# Designing a minibinder for a bacterial (2Fe-2S)-binding protein

Target sequence: MPKVTFMPAGHAFEVAAGTTILVSAVQNGLQLRHDCTEAICGTDRVKILIGKKHLSEKTDNEELTLEMMNGGPDDRLACVARVLGDVTVELPE

Starting binder: SMSRAKKVLKKIDVDKLFKDKEFRGLLDMLLEELEKGEVSSKQKRAFAKMFKLLAKKLGIDDKIKDLSEEEAFNLLVIIAKIYKEEKAAS

Predicted structure:
């Protein structure tokens, strides 16, 4: 099972492949702000520290949303990014 | 130009757009970015592309398809300002 590690706290959880980063965090009791689960509101933006290639491909909507909020190349939206292999994610403060 | 955006606006039922959750999300994000300061050219292109994508969903793509990305962005800004004023008046 893929392991998702959340920084800065260092908590790691094994999740079923295809689980979103958002569900991985919330399901395991972590706080991650999310105003909606559609890739339009960018409140669940997270930074991928390790294993970016182990996430599902960005959707067109996700890419546009990140560009609209001037996001960087390591940013993903937690509500749509699915975990397919080991990944380390920085949660916003 | 701004004039062309305003002419297209007259053909659009903005209150119908404001009922769509995804469209309101787009407007909220644009308003937040405008509050931060000047929106970059890269951001303007992204907003214009998302606007055209949602316009297709909402059945108004035929009214905006001939707008340039700059004109589409300008139209979106006008719509966002109307939306902001209506929210403040509620």
């Amino acid at each position: 099972m893929p392991k998702v590690t959340f920084m800065p706290a260092g908590h790691a959880f094994e999740v079923a492949a295809g689980t979103t980063i958002l569900v991985s965090a919330v399901q395991n009791g972590l706080q991650l702000r999310h105003d909606c689960t559609e890739a339009i509101c960018g409140t669940d933006r997270v930074k991928i520290l390790i294993g970016k290639k182990h996430l599902s491909e960005k959707t067109d909507n996700e890419e546009l949303t990140l560009e609209m909020m001037n996001g960087g190349p390591d940013d993903r939206l937690a509500c749509v990014a699915r975990v397919l292999g080991d990944v380390t994610v920085e949660l916003p403060e | 130009s701004m004039s062309r955006a305003k002419k297209v606006l007259k053909k659009i039922d903005v209150d119908k757009l404001f009922k769509d959750k995804e469209f309101r999300g787009l407007l909220d994000m644009l308003l937040e970015e405008l509050e931060k300061g000047e929106v970059s050219s890269k951001q303007k292109r992204a907003f214009a592309k998302m606007f055209k994508l949602l316009a297709k969903k909402l059945g108004i793509d035929d009214k905006i398809k001939d707008l340039s990305e700059e004109e589409a962005f300008n139209l979106l800004v006008i719509i966002a300002k109307i939306y902001k004023e209506e929210k403040a008046a509620s």

All structures and binding effects here are computational predictions, with no experimental measurements behind them.

## The edges of the interface

The first mutant makes K21->P, E33->H and K42->A in the starting binder, our parent. K21 forms a salt bridge with target E38, E33 grazes target M68 and M69, and K42 grazes target E67. Is the mutant a stronger or weaker binder than the parent?

Result: Weaker, by prediction, so the parent stays. P21 and A42 make no lasting contact, while H33 still brushes the methionines. Losing the salt bridge and putting proline in helix 3 may both hurt, but neither is tested alone.

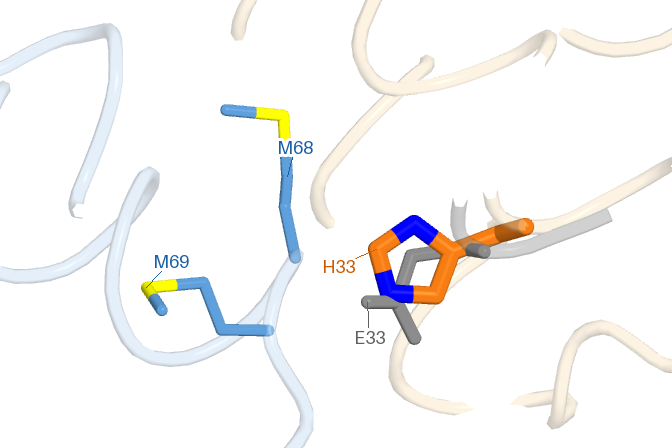
E33->H beside target M68 and M69, with the old side chain gray, the new one orange and target residues blue. These views use one predicted model apiece and draw its polar contacts as dashes; some don't hold up in repeat predictions, and the text doesn't count them.

Binder L58, in helix 4, makes no lasting contact with the target. Could L58->F weaken the interaction?

Result: Unlikely; predicted binding stays similar, and L58 is kept. F58 does not engage the target either, which probably explains the tolerance.

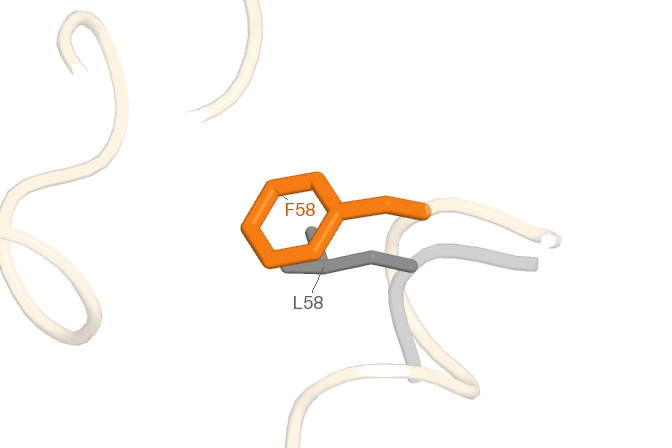
L58->F, with no target residue near enough to draw.

## The surface around target L64 and M68

Binder M50, in helix 4, rests against target I40, L64 and M68. True or false: relative to the parent, M50->R would favor binding.

Result: True, in the prediction, and this mutant becomes the parent. R50 gives up target I40 but keeps L64 and M68, and adds hydrogen bonds to target T65 and the backbone of target N61. Arginine likely suits this spot because its long stem covers hydrophobic residues while its tip reaches polar partners that methionine leaves unused.

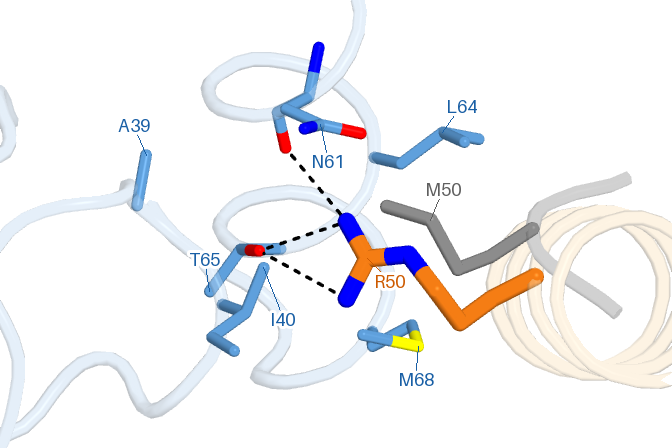
M50->R among target A39, I40, N61, L64, T65 and M68.

Next door, binder K49 lies against target L64. True or false: K49->P makes the design a weaker binder.

Result: True; predicted binding is far weaker. P49 hardly reaches target L64, and a new contact between binder M29 and target T65 does not compensate. Proline lacks the backbone NH that a helix needs, so it probably distorts helix 4 right beside R50.

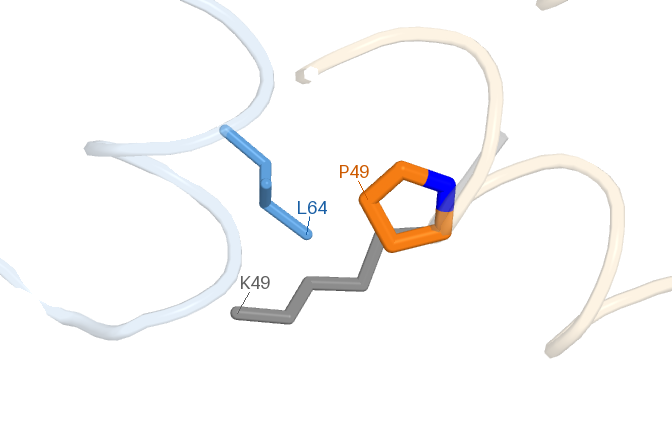
K49->P beside target L64.

Binder M29, in helix 3, touches target C41 and M68. True or false: M29->K strengthens binding.

Result: False; modelled binding gets weaker. K29 still meets target M68, but trades its packing against C41 for a hydrogen bond to that residue's backbone. One bond may not repay the cost of placing a charge among nonpolar neighbors.

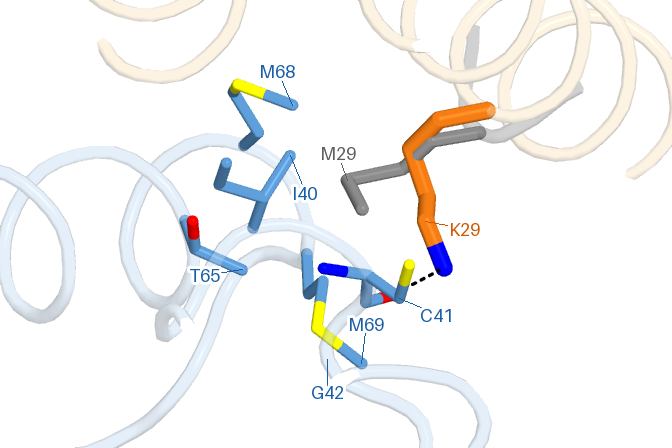
M29->K near target I40, C41, M68 and M69.

Binder F47, in helix 4, sits against target M68. Is the F47->R mutant a stronger or weaker binder than the parent?

Result: Far weaker, by prediction. The mutant has no reliable placement on the target, so its contacts cannot be read. Aromatic rings pair well with methionine, and arginine probably brings a charge here without the polar partners it finds at position 50.

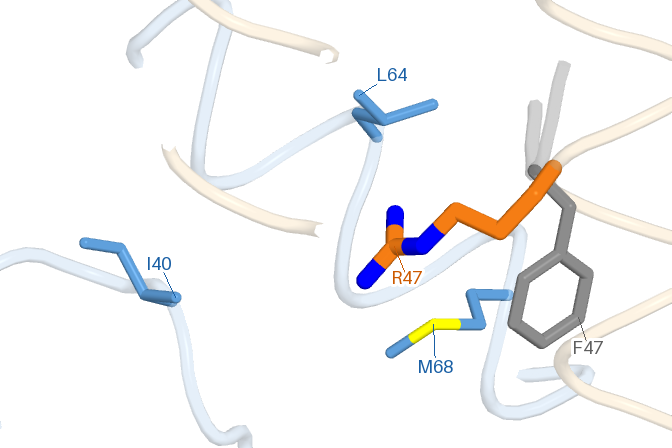
F47->R near target I40, L64 and M68.

## The target loop at N70

Binder Q43, in helix 4, hydrogen-bonds to the backbone of target M68 and leans on target N70. Could Q43->H weaken the interaction?

Result: Yes, it likely weakens it greatly, and no trustworthy complex emerges. Histidine can donate a hydrogen bond, but its rigid ring may not reach the position that glutamine's flexible amide does.

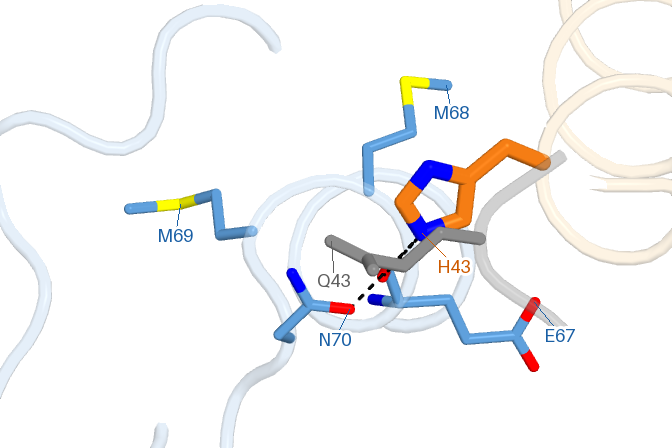
Q43->H beside target E67, M68, M69 and N70.

The parent therefore still has Q43 against target M68 and N70. True or false: Q43->Y would favor binding.

Result: False; it is predicted to disfavor binding strongly, again leaving the binder's placement uncertain. With two ring-bearing replacements faring alike, this site seems to need glutamine's particular shape and reach.

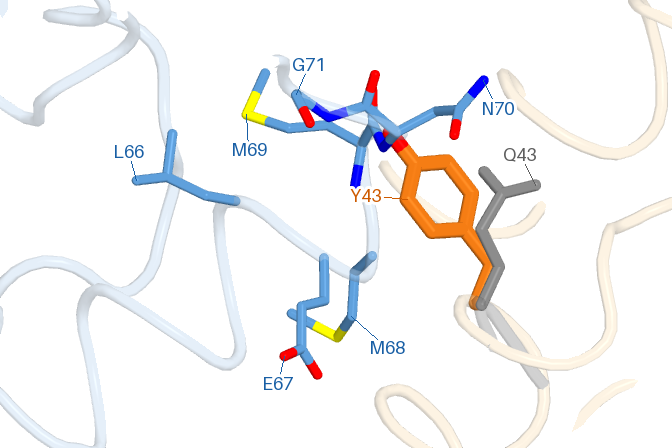
Q43->Y laid onto the parent's pose, near target E67, M68, M69 and N70.

Now Q43->K, F47->L and L53->F come together in helix 4. Binder Q43 and F47 both contact target M68, while L53 only skims target L64. True or false: this mutant is a weaker binder.

Result: True, it is predicted to be much weaker, with no dependable binding arrangement. Disturbing two partners of target M68 is a plausible cause, though the three effects cannot be separated.

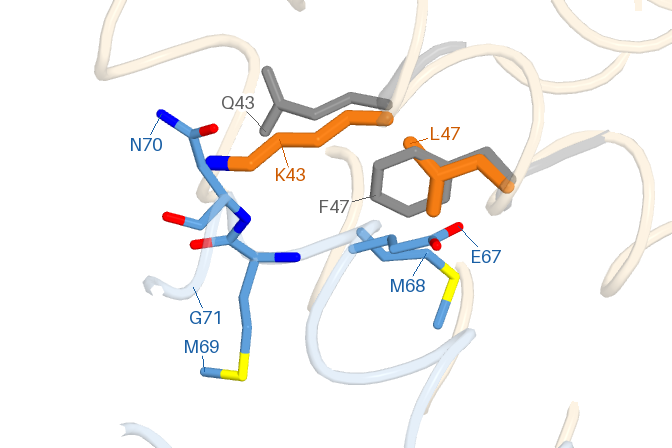
Q43->K and F47->L laid onto the parent's pose, near target E67, M68, M69 and N70.

## Helix 3 and its neighbors

The next mutant combines K19->E, M29->Q and V39->I. Of these binder residues, only M29 steadily touches the target, at C41 and M68. True or false: the combination strengthens binding.

Result: False; computed binding gets weaker, even though binder R50 gains a hydrogen bond to target N61. Q29 keeps target M68 but loses C41, while E19 and I39 remain out of contact. This fits a nonpolar preference at position 29, without isolating it.

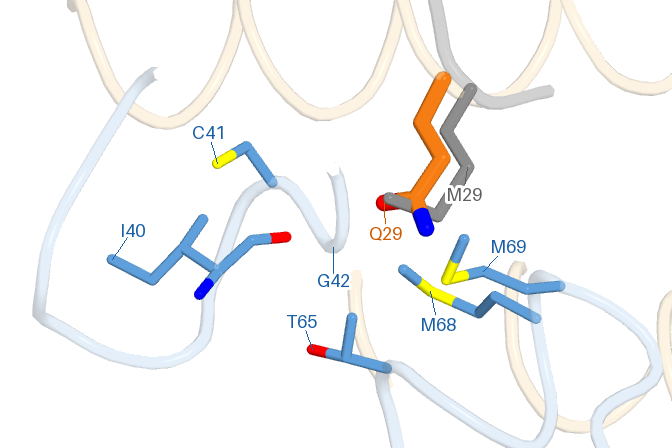
M29->Q near target I40, C41, M68 and M69.

In the current parent, binder E33 rests on target M69. Is the E33->Q mutant a stronger or weaker binder?

Result: Neither; it is predicted to be about on par, and E33 stays. Q33 makes the same contact, suggesting that the negative charge is dispensable when the shape is preserved.

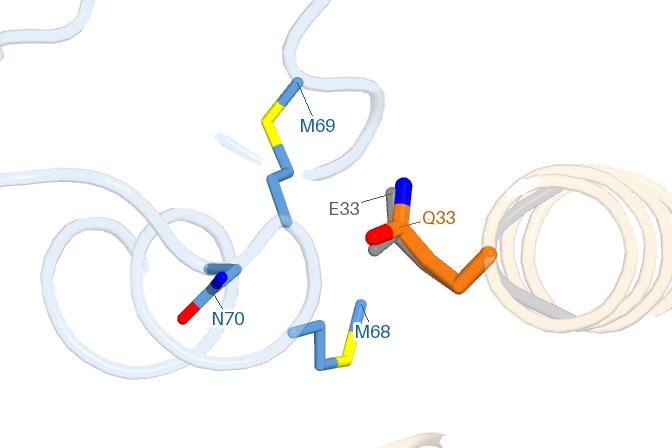
E33->Q beside target M68, M69 and N70.

Binder E33 touches target M69, A46 fits against target E67 and M68, and K49 meets target L64. Could E33->D, A46->G and K49->P together weaken the interaction?

Result: Yes, a large loss is expected, and the modelled complex is unreliable. K49->P is already very costly alone. Glycine may loosen helix 4 further, but this mutant cannot show that.

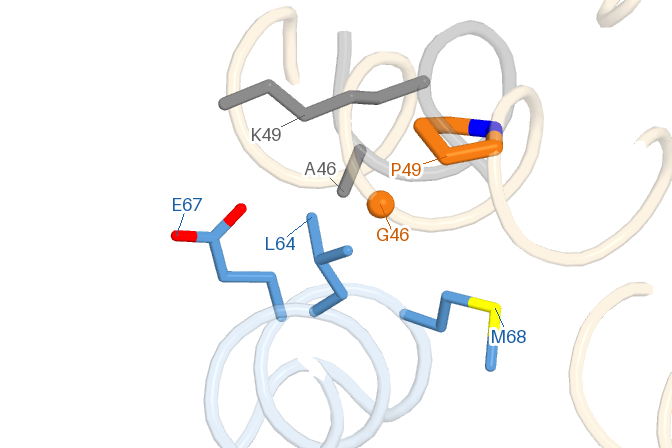
A46->G and K49->P near target L64, E67 and M68.

Consider G25->A, M29->I and S90->Q. Binder G25, in helix 3, and S90, at the chain's end, have no lasting target contacts, while M29 touches target C41 and M68. True or false: these substitutions would favor binding.

Result: True, by prediction, and all three pass into the new parent. A25 adds a contact with target C41, I29 retains both of methionine's partners, and Q90 stays out of contact. Alanine may fill a small gap and steady the helix while isoleucine keeps the patch hydrophobic, but the gain belongs to the set.

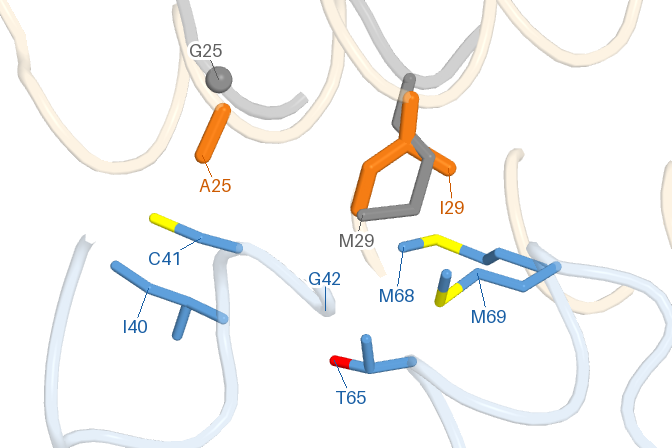
M29->I and G25->A near target I40, C41, M68 and M69.

## Where both helices meet the target

Take I29->T, K36->E and F47->W. Binder I29 touches target C41 and M68, K36 sits near the like-charged target R45, and F47 contacts target M68. True or false: this mutant is a weaker binder.

Result: True, predicted binding falls. T29 hydrogen-bonds to the backbone of target C41 and touches C41 and M69, leaving M68. W47 stays against target M68 and bonds to its backbone, and E36 has no steady partner. Binder E32 gains a salt bridge to target R33, and binder R50 reaches target I40.

However, binder E22, A25 and L26 lose their contacts with target I40, C41 and M68, respectively. That lost packing along helix 3 probably outweighs the new interactions.

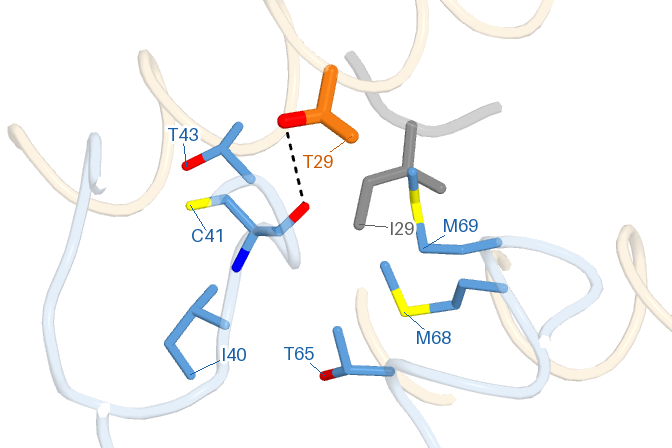
I29->T near target I40, C41, M68 and M69.

Binder L26, I29 and F47 all touch target M68, and I29 also meets target C41. True or false: L26->T, I29->V and F47->Y together strengthen binding.

Result: False; binding is expected to weaken. T26 only brushes target I40 and M68, V29 keeps both contacts, and Y47 adds a hydrogen bond to the backbone of target M68 while still resting on it. Shorter side chains may cover the methionine less well, though no single substitution can be blamed.

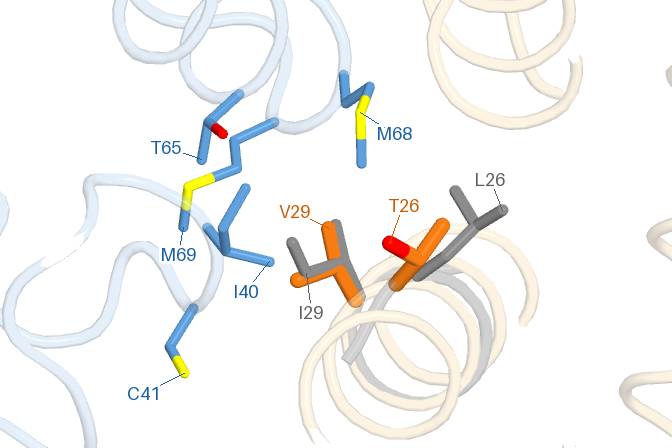
I29->V and L26->T near target I40, C41, T65, M68 and M69.

Binder I29, Q43 and A46 also share target M68, and they touch target C41, N70 and E67, respectively. Is a mutant with I29->R, Q43->T and A46->W a stronger or weaker binder than the parent?

Result: Far weaker, by prediction, with no convincing placement. Added charge at 29, shorter reach at 43 and crowding at 46 are all possible causes.

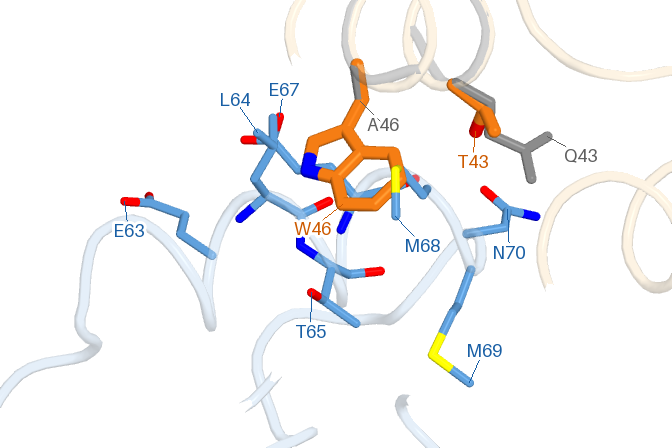
A46->W and Q43->T laid onto the parent's pose, near target L64, E67, M68 and N70.

Binder E33 still lies against target M69. Could E33->I weaken the interaction?

Result: Yes, it likely does. I33 only grazes target M68 and M69, and the loss comes despite binder K36 no longer sitting close to target R45. Since glutamine is tolerated, reach and shape seem to matter more here than hydrophobicity.

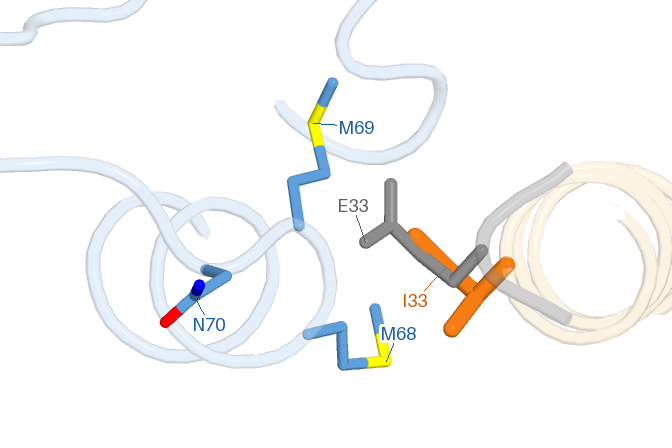
E33->I beside target M68, M69 and N70.

Another mutant carries K21->P, Q43->N and R50->W. Binder K21 now just skims target C36, Q43 meets target M68 and N70, and R50 bonds to target N61 and T65 while covering L64 and M68. True or false: the combination would favor binding.

Result: False; it is predicted to disfavor binding sharply, and no reliable complex forms. Asparagine is shorter than glutamine, and tryptophan cannot mimic arginine's tip, so both polar anchors may be lost.

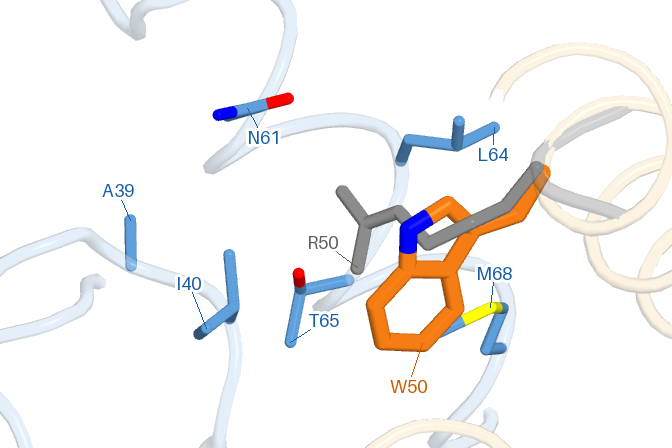
R50->W laid onto the parent's pose, among target I40, N61, L64, T65 and M68.

Binder A25 touches target C41, E33 touches target M69, and Q43 bonds to the backbone of target M68. True or false: A25->F, E33->W and Q43->I make the design a weaker binder.

Result: True, predicted binding drops steeply, and the binder's position is uncertain. Isoleucine's side chain cannot supply the hydrogen bond at 43, and the two large rings may crowd the interface, although their share is unknown.

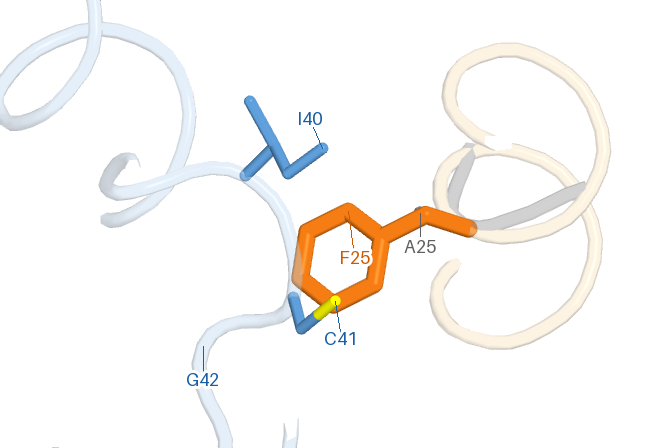
A25->F laid onto the parent's pose, near target I40, C41 and G42.

## What this target wants from a binder

The best design carries M50->R, G25->A, M29->I and S90->Q. It is predicted to bind far better than the starting binder, and its interface is modelled with confidence.

Final binder: SMSRAKKVLKKIDVDKLFKDKEFRALLDILLEELEKGEVSSKQKRAFAKRFKLLAKKLGIDDKIKDLSEEEAFNLLVIIAKIYKEEKAAQ

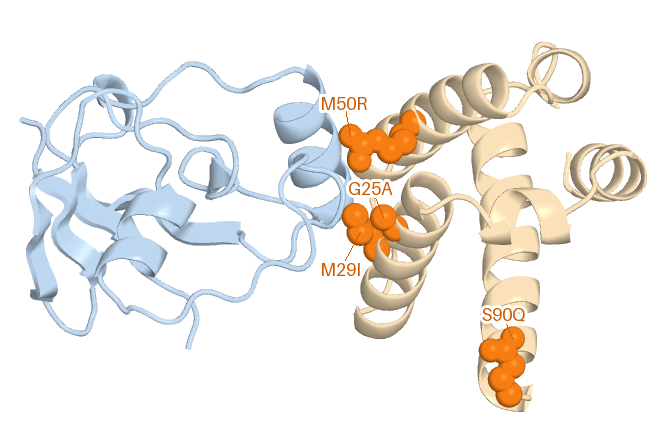
The final complex, with the target pale blue, the binder pale orange and side chains that differ from the start as orange spheres.

The predictions favor surrounding target M68 with nonpolar side chains from two helices: binder L26, I29, A46 and F47. Small A25 joins I29 against target C41, and binder E22 covers target I40. Along the rim, binder K42 meets target E67 and binder K49 meets target L64, while position 33 suits glutamate or glutamine against target M69.

They also favor two polar anchors on helix 4. Position 50 does best with arginine, which spans target L64 and M68 to bond with N61 and T65. Position 43 appears to need glutamine for the backbone of target M68, since every mutant replacing it loses a reliable placement.

The predictions argue against proline at binder position 49, positive charge at 29 or 47, and isoleucine at 33. Polar residues at 26 or 29 and bulky rings at 25 or 46 also look unpromising, though they appear only in combinations. Above all, a new hydrogen bond seems worthwhile only when the packing around target C41 and M68 survives.